# Editing a nanobody against a Sulfitobacter META domain-containing protein

The target was a META domain-containing protein from Sulfitobacter: MPSHVIFAVILALTVWQPDETLRRYGAADYEWHLEMLRGTPFNARATITFPARNRIAGMAPCNSYTSTNIMPYPWIKVGPIAATRRACPDLDAEAAYFDALRAARVAVVEGDRLTLSDEDTPLLVFKARD

The starting nanobody, numbered sequentially along its chain, was: EVQLLESGGGEVQPGGSLRLSCAASGFTFSSYPMSWYRQAPGKQREWVSTISPRGLTGYAESVKGRFTISRDNAKNTLYLQMSSLRAEDTAVYYCAAIGYDGITPDSSLEDLVSYWGQGTLVTVKP

A model of the two together, with the target as the first chain:
Amino acid sequence: MPSHVIFAVILALTVWQPDETLRRYGAADYEWHLEMLRGTPFNARATITFPARNRIAGMAPCNSYTSTNIMPYPWIKVGPIAATRRACPDLDAEAAYFDALRAARVAVVEGDRLTLSDEDTPLLVFKARD
Amino acid sequence: EVQLLESGGGEVQPGGSLRLSCAASGFTFSSYPMSWYRQAPGKQREWVSTISPRGLTGYAESVKGRFTISRDNAKNTLYLQMSSLRAEDTAVYYCAAIGYDGITPDSSLEDLVSYWGQGTLVTVKP
Repeated sequence: MPSHVIFAVILALTVWQPDETLRRYGAADYEWHLEMLRGTPFNARATITFPARNRIAGMAPCNSYTSTNIMPYPWIKVGPIAATRRACPDLDAEAAYFDALRAARVAVVEGDRLTLSDEDTPLLVFKARD
Repeated sequence: EVQLLESGGGEVQPGGSLRLSCAASGFTFSSYPMSWYRQAPGKQREWVSTISPRGLTGYAESVKGRFTISRDNAKNTLYLQMSSLRAEDTAVYYCAAIGYDGITPDSSLEDLVSYWGQGTLVTVKP
């Protein structure tokens, strides 16, 4: 049936598009653990990963979260953040983390360090861990 | 009315150089990240390079080291200096202004473009 051939061709073309996001530049290799937020040590737990094309996932201080990024490296634009709704003592730190993620525009991978910034100003500094 | 008008395309031998220009009007050019895209015959349009309002640049791996994006915000003009051109660089090159509208989990890079130019043809002859 000619319609099955058309669908197969469409799917094959979409699979072959190169991933030009930070995932291709080392970010997909690690779970990134936040060390600094807006120039000060971050005293709660936050992580970010890039598990699939255009996808962001991680743990914020109270909640797990997902989001998106389709910007090519070294650009980042964190899409809408979908998070679980647990209450915990670190909700203020979690809100500050999400606000910094939303503000980030540049993401640079340098070995085991991931820095998200507002072009000129570092907002989030992560280190790679296991 | 927003206009993005590309120029500087043409035919060139392999290893040659070209400089593309894109004249912008009808919007606040200095506030927009600007990109070049290209489309080879029979292929989907692909991202080439982006430059931020403050001059930070990014490149597709296939052009890194050979192409240089730049902008002159006073002249509302975007540039692409292409060197070491190869047959696979043959394409129509498009100027694009990035607006971040319409981001969804299924979005493509092109979905971020608010304004497109008409394109300029670059042909690299073997």

All structures and changes in binding described here were predicted by computation, and none was measured.

## R54A

Arg54, in the binder's CDR2, lay against target Glu119 and formed a salt bridge with target Asp120. The R54A mutant was predicted to bind far less avidly than the starting design, which remained the current lead. It could not be placed reliably on the target, probably because alanine has neither the reach nor the positive charge to engage this acidic loop.

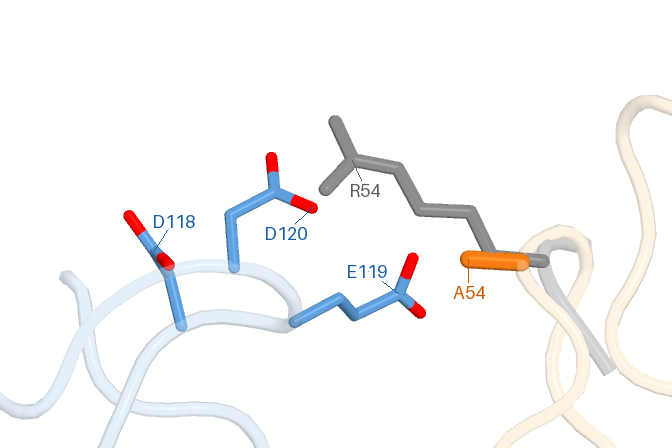
R54A beside target Asp118, Glu119 and Asp120, with the old side chain gray, the new one orange and target residues blue. In every panel, a dashed line is a polar contact in that particular model; only those that persist from model to model count as bonds in the text.

## P33F

Pro33, in CDR1, had no lasting contact with the target. With P33F, the binder's predicted hold tightened greatly, and this mutant became the current lead. Phe33 rested against target Met71 and Trp75, while binder Ser52 lost its hydrogen bond to target Glu119. The aromatic ring probably covered a nonpolar surface that proline could not reach.

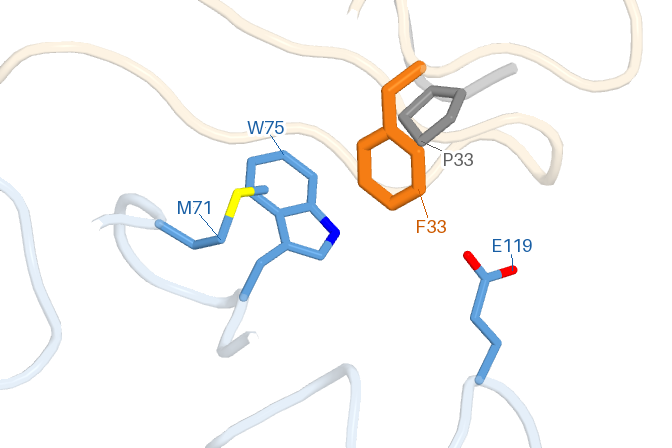
P33F with target Met71, Trp75 and Glu119.

## L112T

Leu112, in CDR3, sat against target Ile70 and Met71. When introduced into the current lead, L112T impaired predicted binding and was dropped. Thr112 only grazed Ile70, and binder Phe33 and Ser52 lost their packing against target Met71 and Trp75, respectively. The shorter, more polar threonine was probably a poorer partner for this hydrophobic patch.

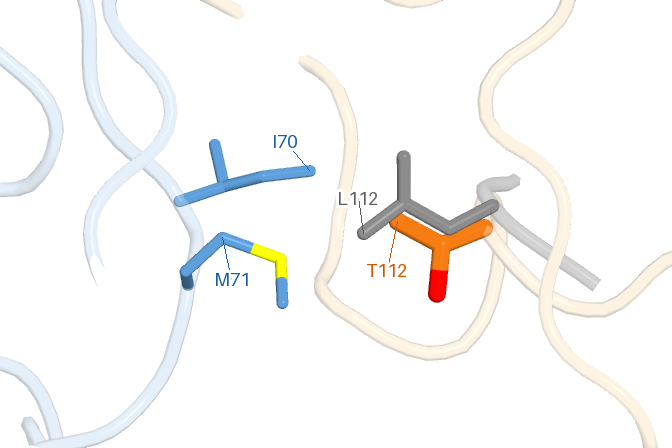
L112T with target Ile70 and Met71.

## I103M

Ile103, in CDR3, made no consistent target contact. I103M yielded a binder expected to grip less firmly than the current lead, and was set aside. Met103 reached target Lys77 and binder Ser52 regained its hydrogen bond to target Glu119, but binder Phe33 parted from target Met71. The new contacts may have come at the expense of more useful packing.

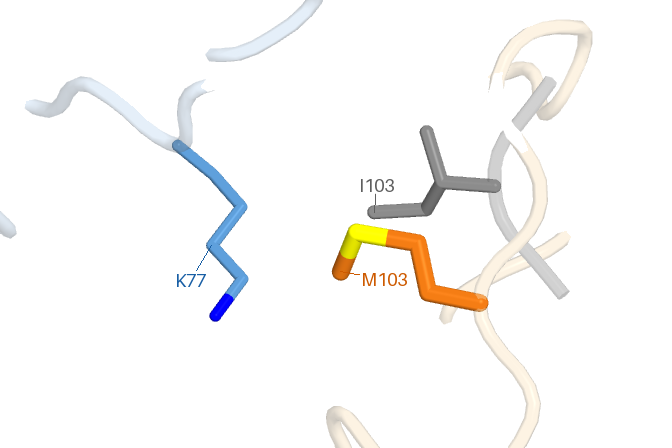
I103M with target Lys77.

## I98L, S108G and L109F

In CDR3, Ile98 had no steady partner, Ser108 brushed target Ile70, and Leu109 lay on target Pro72. The computed binding outlook for I98L, S108G and L109F together was strongly negative, and the current lead stood. No dependable bound arrangement emerged. Phenylalanine may have crowded Pro72, or glycine loosened the loop, but the three effects could not be separated.

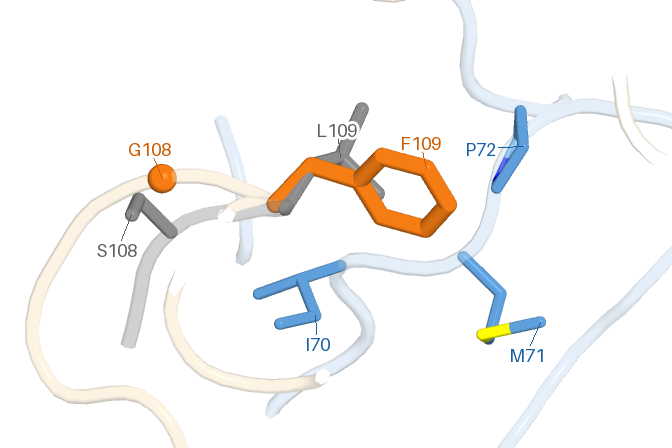
L109F and S108G laid onto the earlier design's pose, near target Ile70, Met71 and Pro72.

## T57Y

Thr57, in CDR2, lightly touched target Pro74 and Trp75. The T57Y mutant was predicted to bind far less avidly than the current lead and was discarded. Tyrosine touched the same pair just as lightly. Binder Ser52 traded packing on Trp75 for a hydrogen bond to target Glu119, and binder Glu61 lost a backbone hydrogen bond to target Glu20. These modest changes did not readily explain so large a loss.

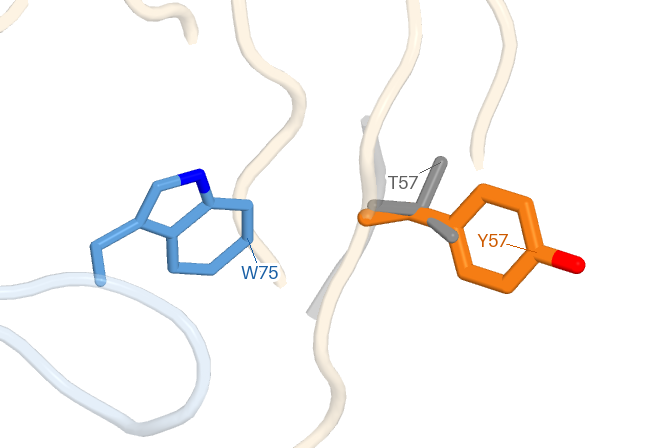
T57Y with target Trp75.

## S52F, L56V and T57V

In CDR2, Ser52 lay against target Trp75, Leu56 against target Pro74, Trp75 and Val106, and Thr57 at the edge of that patch. With S52F, L56V and T57V, the modelled hold loosened greatly, and none was kept. The mutant had no convincing placement. A ring at position 52 may have lacked room, or the shorter Val56 may have surrendered packing, although no edit was isolated.

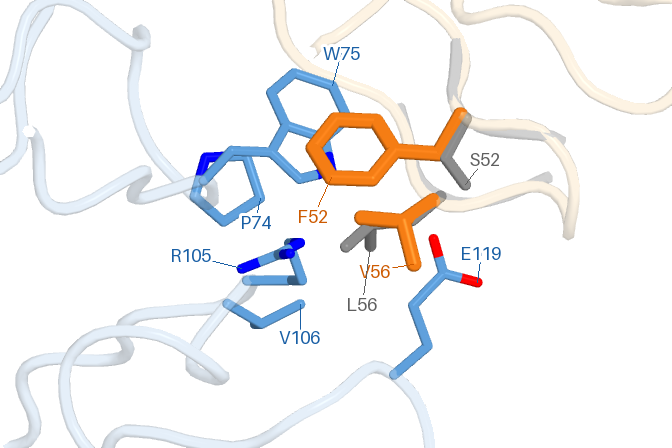
L56V and S52F laid onto the earlier design's pose, near target Pro74, Trp75, Val106 and Glu119.

## S52W, L56W and L112V

Binder Ser52 and Leu56 shared the patch around target Trp75, while binder Leu112 met target Ile70 and Met71. When introduced together, S52W, L56W and L112V severely impaired predicted binding, leaving the current lead in place. No reliable complex was obtained. Two bulky tryptophans plausibly overfilled the space near Trp75, though shortening residue 112 could also have contributed.

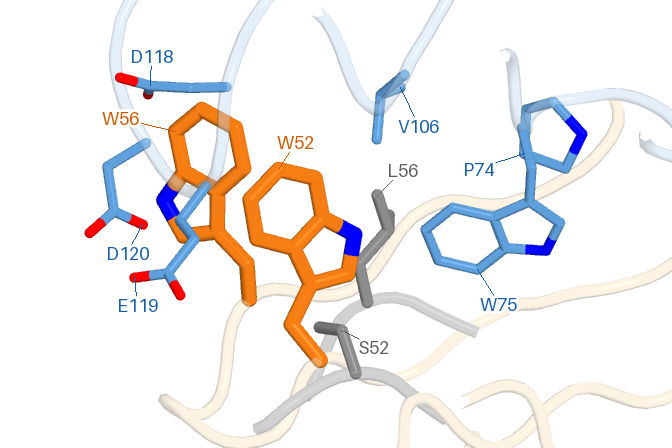
S52W and L56W with target Pro74, Trp75, Val106 and the loop from Asp118 to Asp120.

## T104S

Thr104, in CDR3, had no stable target contact. T104S yielded a binder expected to grip about as firmly as the current lead, and was not adopted. Ser104 skimmed target Ile70, and binder Ser107 settled against the same residue. Threonine's extra methyl group apparently mattered little.

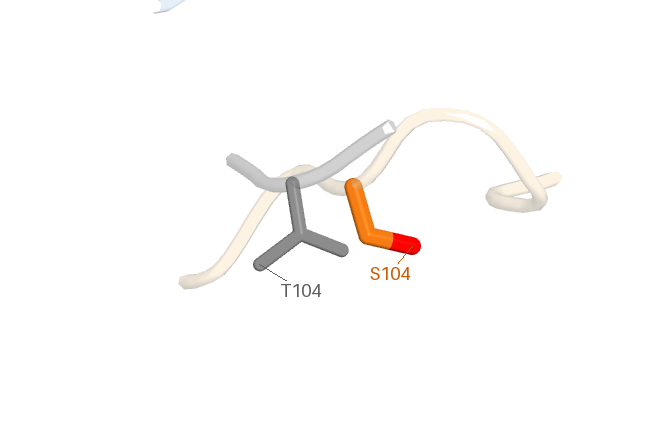
T104S, with no target residue near enough to be drawn.

## G99D

Gly99, also in CDR3, lacked a steady partner on the target. The computed binding outlook for G99D was positive, and this mutant, which retained P33F, became the current lead. Asp99 made no lasting target contact either, but its neighbors changed theirs. Binder Tyr100 gained a hydrogen bond to the backbone of target Ile76 and packing against target Arg105, which also formed a salt bridge with binder Asp101. Binder Pro105 left target Thr68. The benefit was probably indirect, through a less flexible loop or added negative charge near a basic surface.

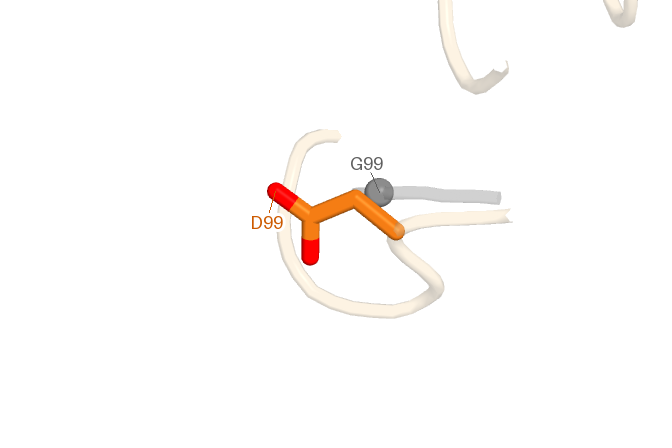
G99D, with no target residue close enough to appear.

## T50V, Y100L and L112F

Thr50 in CDR2 touched target Trp75. In CDR3, Tyr100 engaged target Met71, Ile76, Lys77 and Arg105, and Leu112 touched target Ile70. The mutant carrying T50V, Y100L and L112F was predicted to bind far less avidly than the current lead and was dropped. Its position on the target was uncertain. Two lost hydroxyl groups or the extra bulk at position 112 might have been responsible, but no single edit could be blamed.

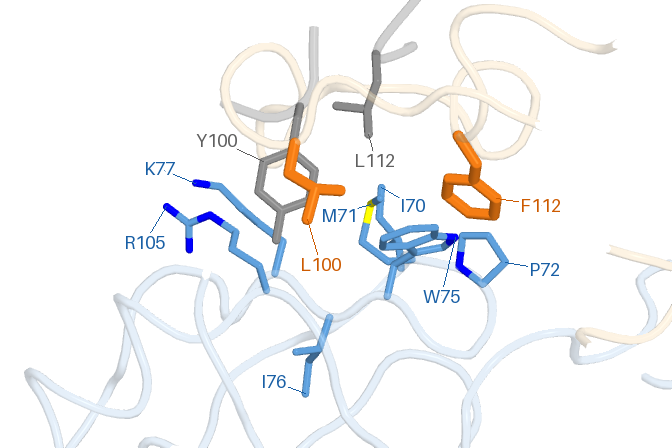
Y100L and L112F with target Ile70, Met71, Trp75, Ile76, Lys77 and Arg105.

## Y100N

Binder Tyr100 lay against target Met71, Lys77 and Arg105 and hydrogen-bonded to the backbone of target Ile76. With Y100N, the predicted hold was essentially unchanged, and the current lead stayed. Asn100 made only a backbone hydrogen bond to Lys77. Binder Asp101 lost its salt bridge to Arg105, and binder Glu61 its hydrogen bond to target Tyr25. Tyrosine's many contacts were apparently dispensable, or else offset by the new bond.

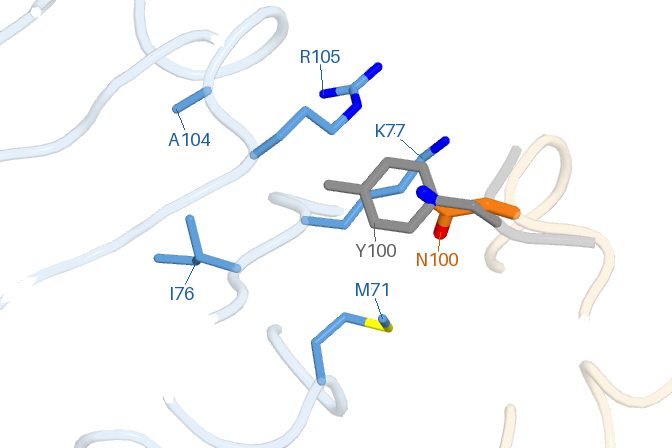
Y100N with target Met71, Ile76, Lys77 and Arg105.

## Y100M

Y100M replaced the same tyrosine, removing the ring that met target Met71, Lys77 and Arg105. When introduced into the current lead, it had little effect on predicted binding and was not kept. Met100 preserved the packing against Met71 and Lys77, while binder Asp101 again lost its salt bridge. Together with Y100N, this suggested that neither the ring nor that bridge was essential.

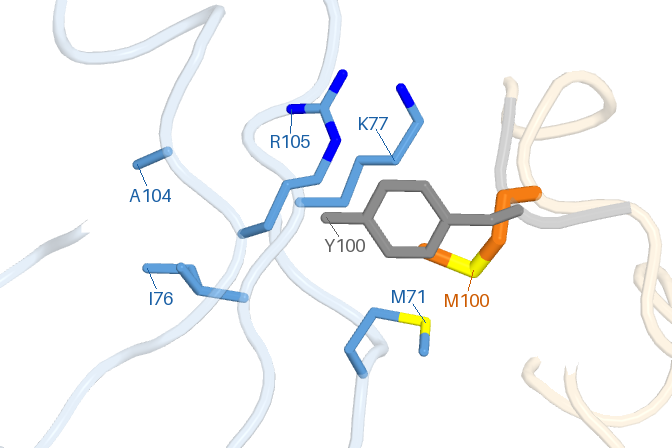
Y100M with target Met71, Ile76, Lys77 and Arg105.

## T104D, P105N and D106P

In CDR3, Pro105 now rested on target Pro80, while Thr104 and Asp106 had no steady partners. T104D, P105N and D106P yielded a binder expected to grip more firmly, and it became the current lead.

Asp104 formed a salt bridge with Arg102 on a target helix, Asn105 hydrogen-bonded to target Thr68, and both lay against Pro80. Pro106 met target Ile70 and Lys77. Binder Tyr100 added a backbone hydrogen bond to Lys77 and binder Leu109 reached target Met71, while binder Ile103 and Leu112 released Lys77 and Ile70, respectively. Complementary polar groups on a proline-stiffened loop may explain the gain, which could be credited only to the three edits together.

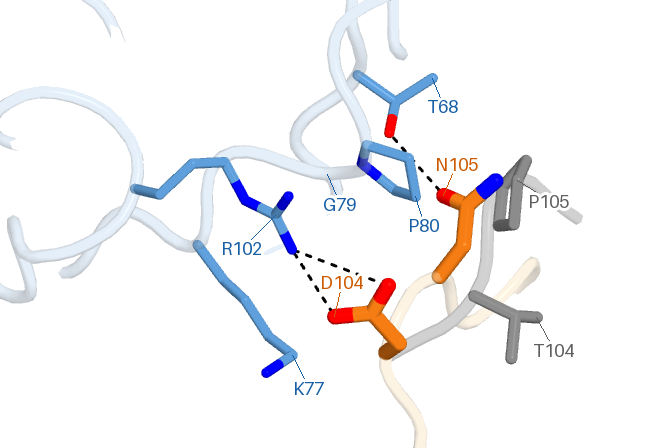
P105N and T104D with target Thr68, Lys77, Pro80 and Arg102.

## T57N, G58T and P106D

In CDR2, Thr57 and Gly58 grazed target Pro74 and Trp75, and Gly58 also brushed target Tyr73. Pro106 in CDR3 lay on target Ile70 and Lys77. The computed binding outlook for T57N, G58T and P106D was strongly negative, so the current lead stood.

The binder shifted on the target. Asn57 and Asp106 had no lasting contacts, and Thr58 met target Val108. Binder Phe33, Tyr37 and Gln44 found new partners, but binder Trp47 left target Glu20 and Pro72, and binder Leu56 left Pro74. A side chain in place of Gly58, or the loss of proline's packing, may have unseated the binder, though neither was tested alone.

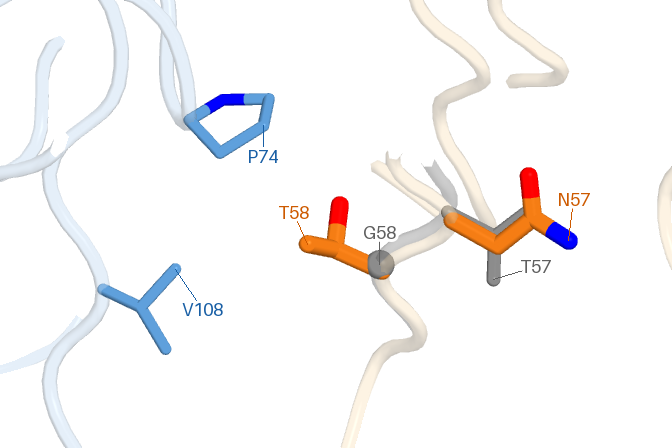
G58T and T57N near target Pro74 and Val108, with the old binder laid onto the new pose.

## T57M

Binder Thr57 still made only glancing contact with target Pro74 and Trp75. The T57M mutant was predicted to bind about as avidly as the current lead and was not adopted. Met57 touched the same residues no more closely. Its flexible chain may have been easier to accommodate than the rigid tyrosine tried in an earlier lead.

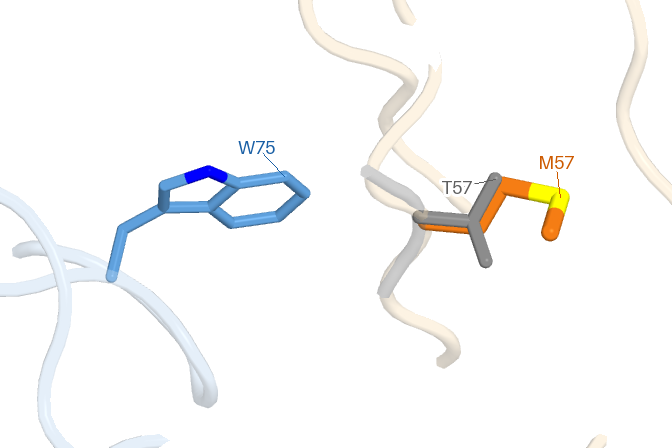
T57M with target Trp75.

## F33Y

Phe33, in CDR1, lay against target Trp75. With F33Y, the modelled hold was about the same, and phenylalanine was retained. Tyr33 kept that contact, and binder Ile103 gained a backbone hydrogen bond to target Lys77. The shared aromatic ring probably did the work, with little help from the hydroxyl.

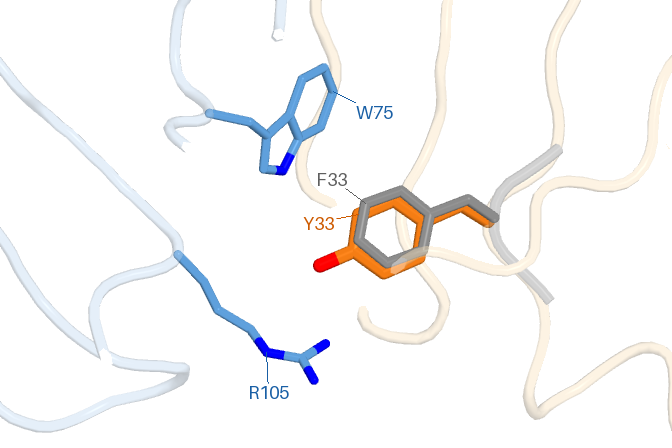
F33Y with target Trp75 and Arg105.

## S107Y

Ser107, in CDR3, just reached target Ile70. When introduced into the current lead, S107Y had no appreciable effect on predicted binding and was not kept. Tyr107 only brushed target Asn54 and Ile70, suggesting a position on the rim with room for a ring but little surface to bury.

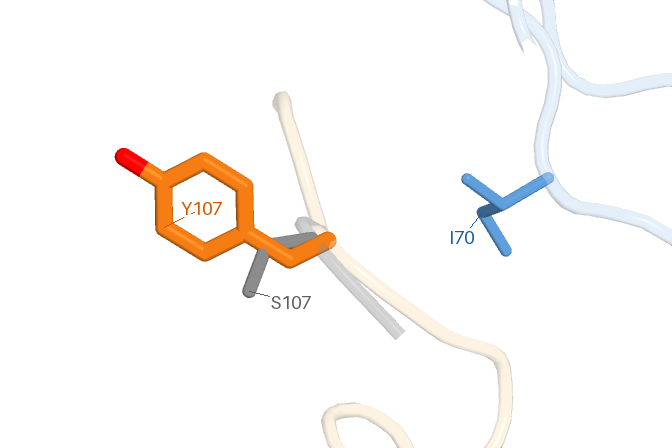
S107Y with target Ile70.

## The resulting design

The best design overall carried P33F, G99D, T104D, P105N and D106P: EVQLLESGGGEVQPGGSLRLSCAASGFTFSSYFMSWYRQAPGKQREWVSTISPRGLTGYAESVKGRFTISRDNAKNTLYLQMSSLRAEDTAVYYCAAIDYDGIDNPSSLEDLVSYWGQGTLVTVKP

It was predicted to bind far better than the starting nanobody, and its interface was modelled with confidence.

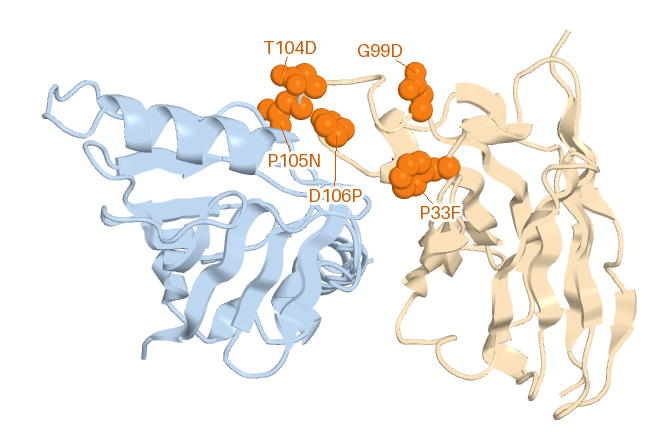
The whole final complex, with the target pale blue, the binder pale orange and side chains that differ from the start as orange spheres.

## What this target wants from a binder

The predictions favored close packing along the target loop from Ile70 to Lys77. Target Trp75 was met by binder Phe33, Thr50, Ser52 and Leu56, and target Pro72 by binder Trp47 and Leu109. Position 33 was well served by an aromatic ring, either phenylalanine or tyrosine.

Around this center they favored complementary polar groups: binder Arg54 opposite target Asp120 and, as a set, binder Asp104, Asn105 and Pro106 facing target Arg102, Thr68 and Ile70. Aspartate at binder position 99 appeared to help indirectly. Binder positions 100 and 107 tolerated the single edits tried, so a wealth of contacts did not always mark an essential residue.

The predictions disfavored removing the binder's Arg54 side chain, or introducing threonine at 112, methionine at 103 or tyrosine at 57. They also ran against combinations that put large rings at 52, 56, 109 or 112, or that replaced Gly58 and Pro106, although the responsible edits within those groups remained unresolved.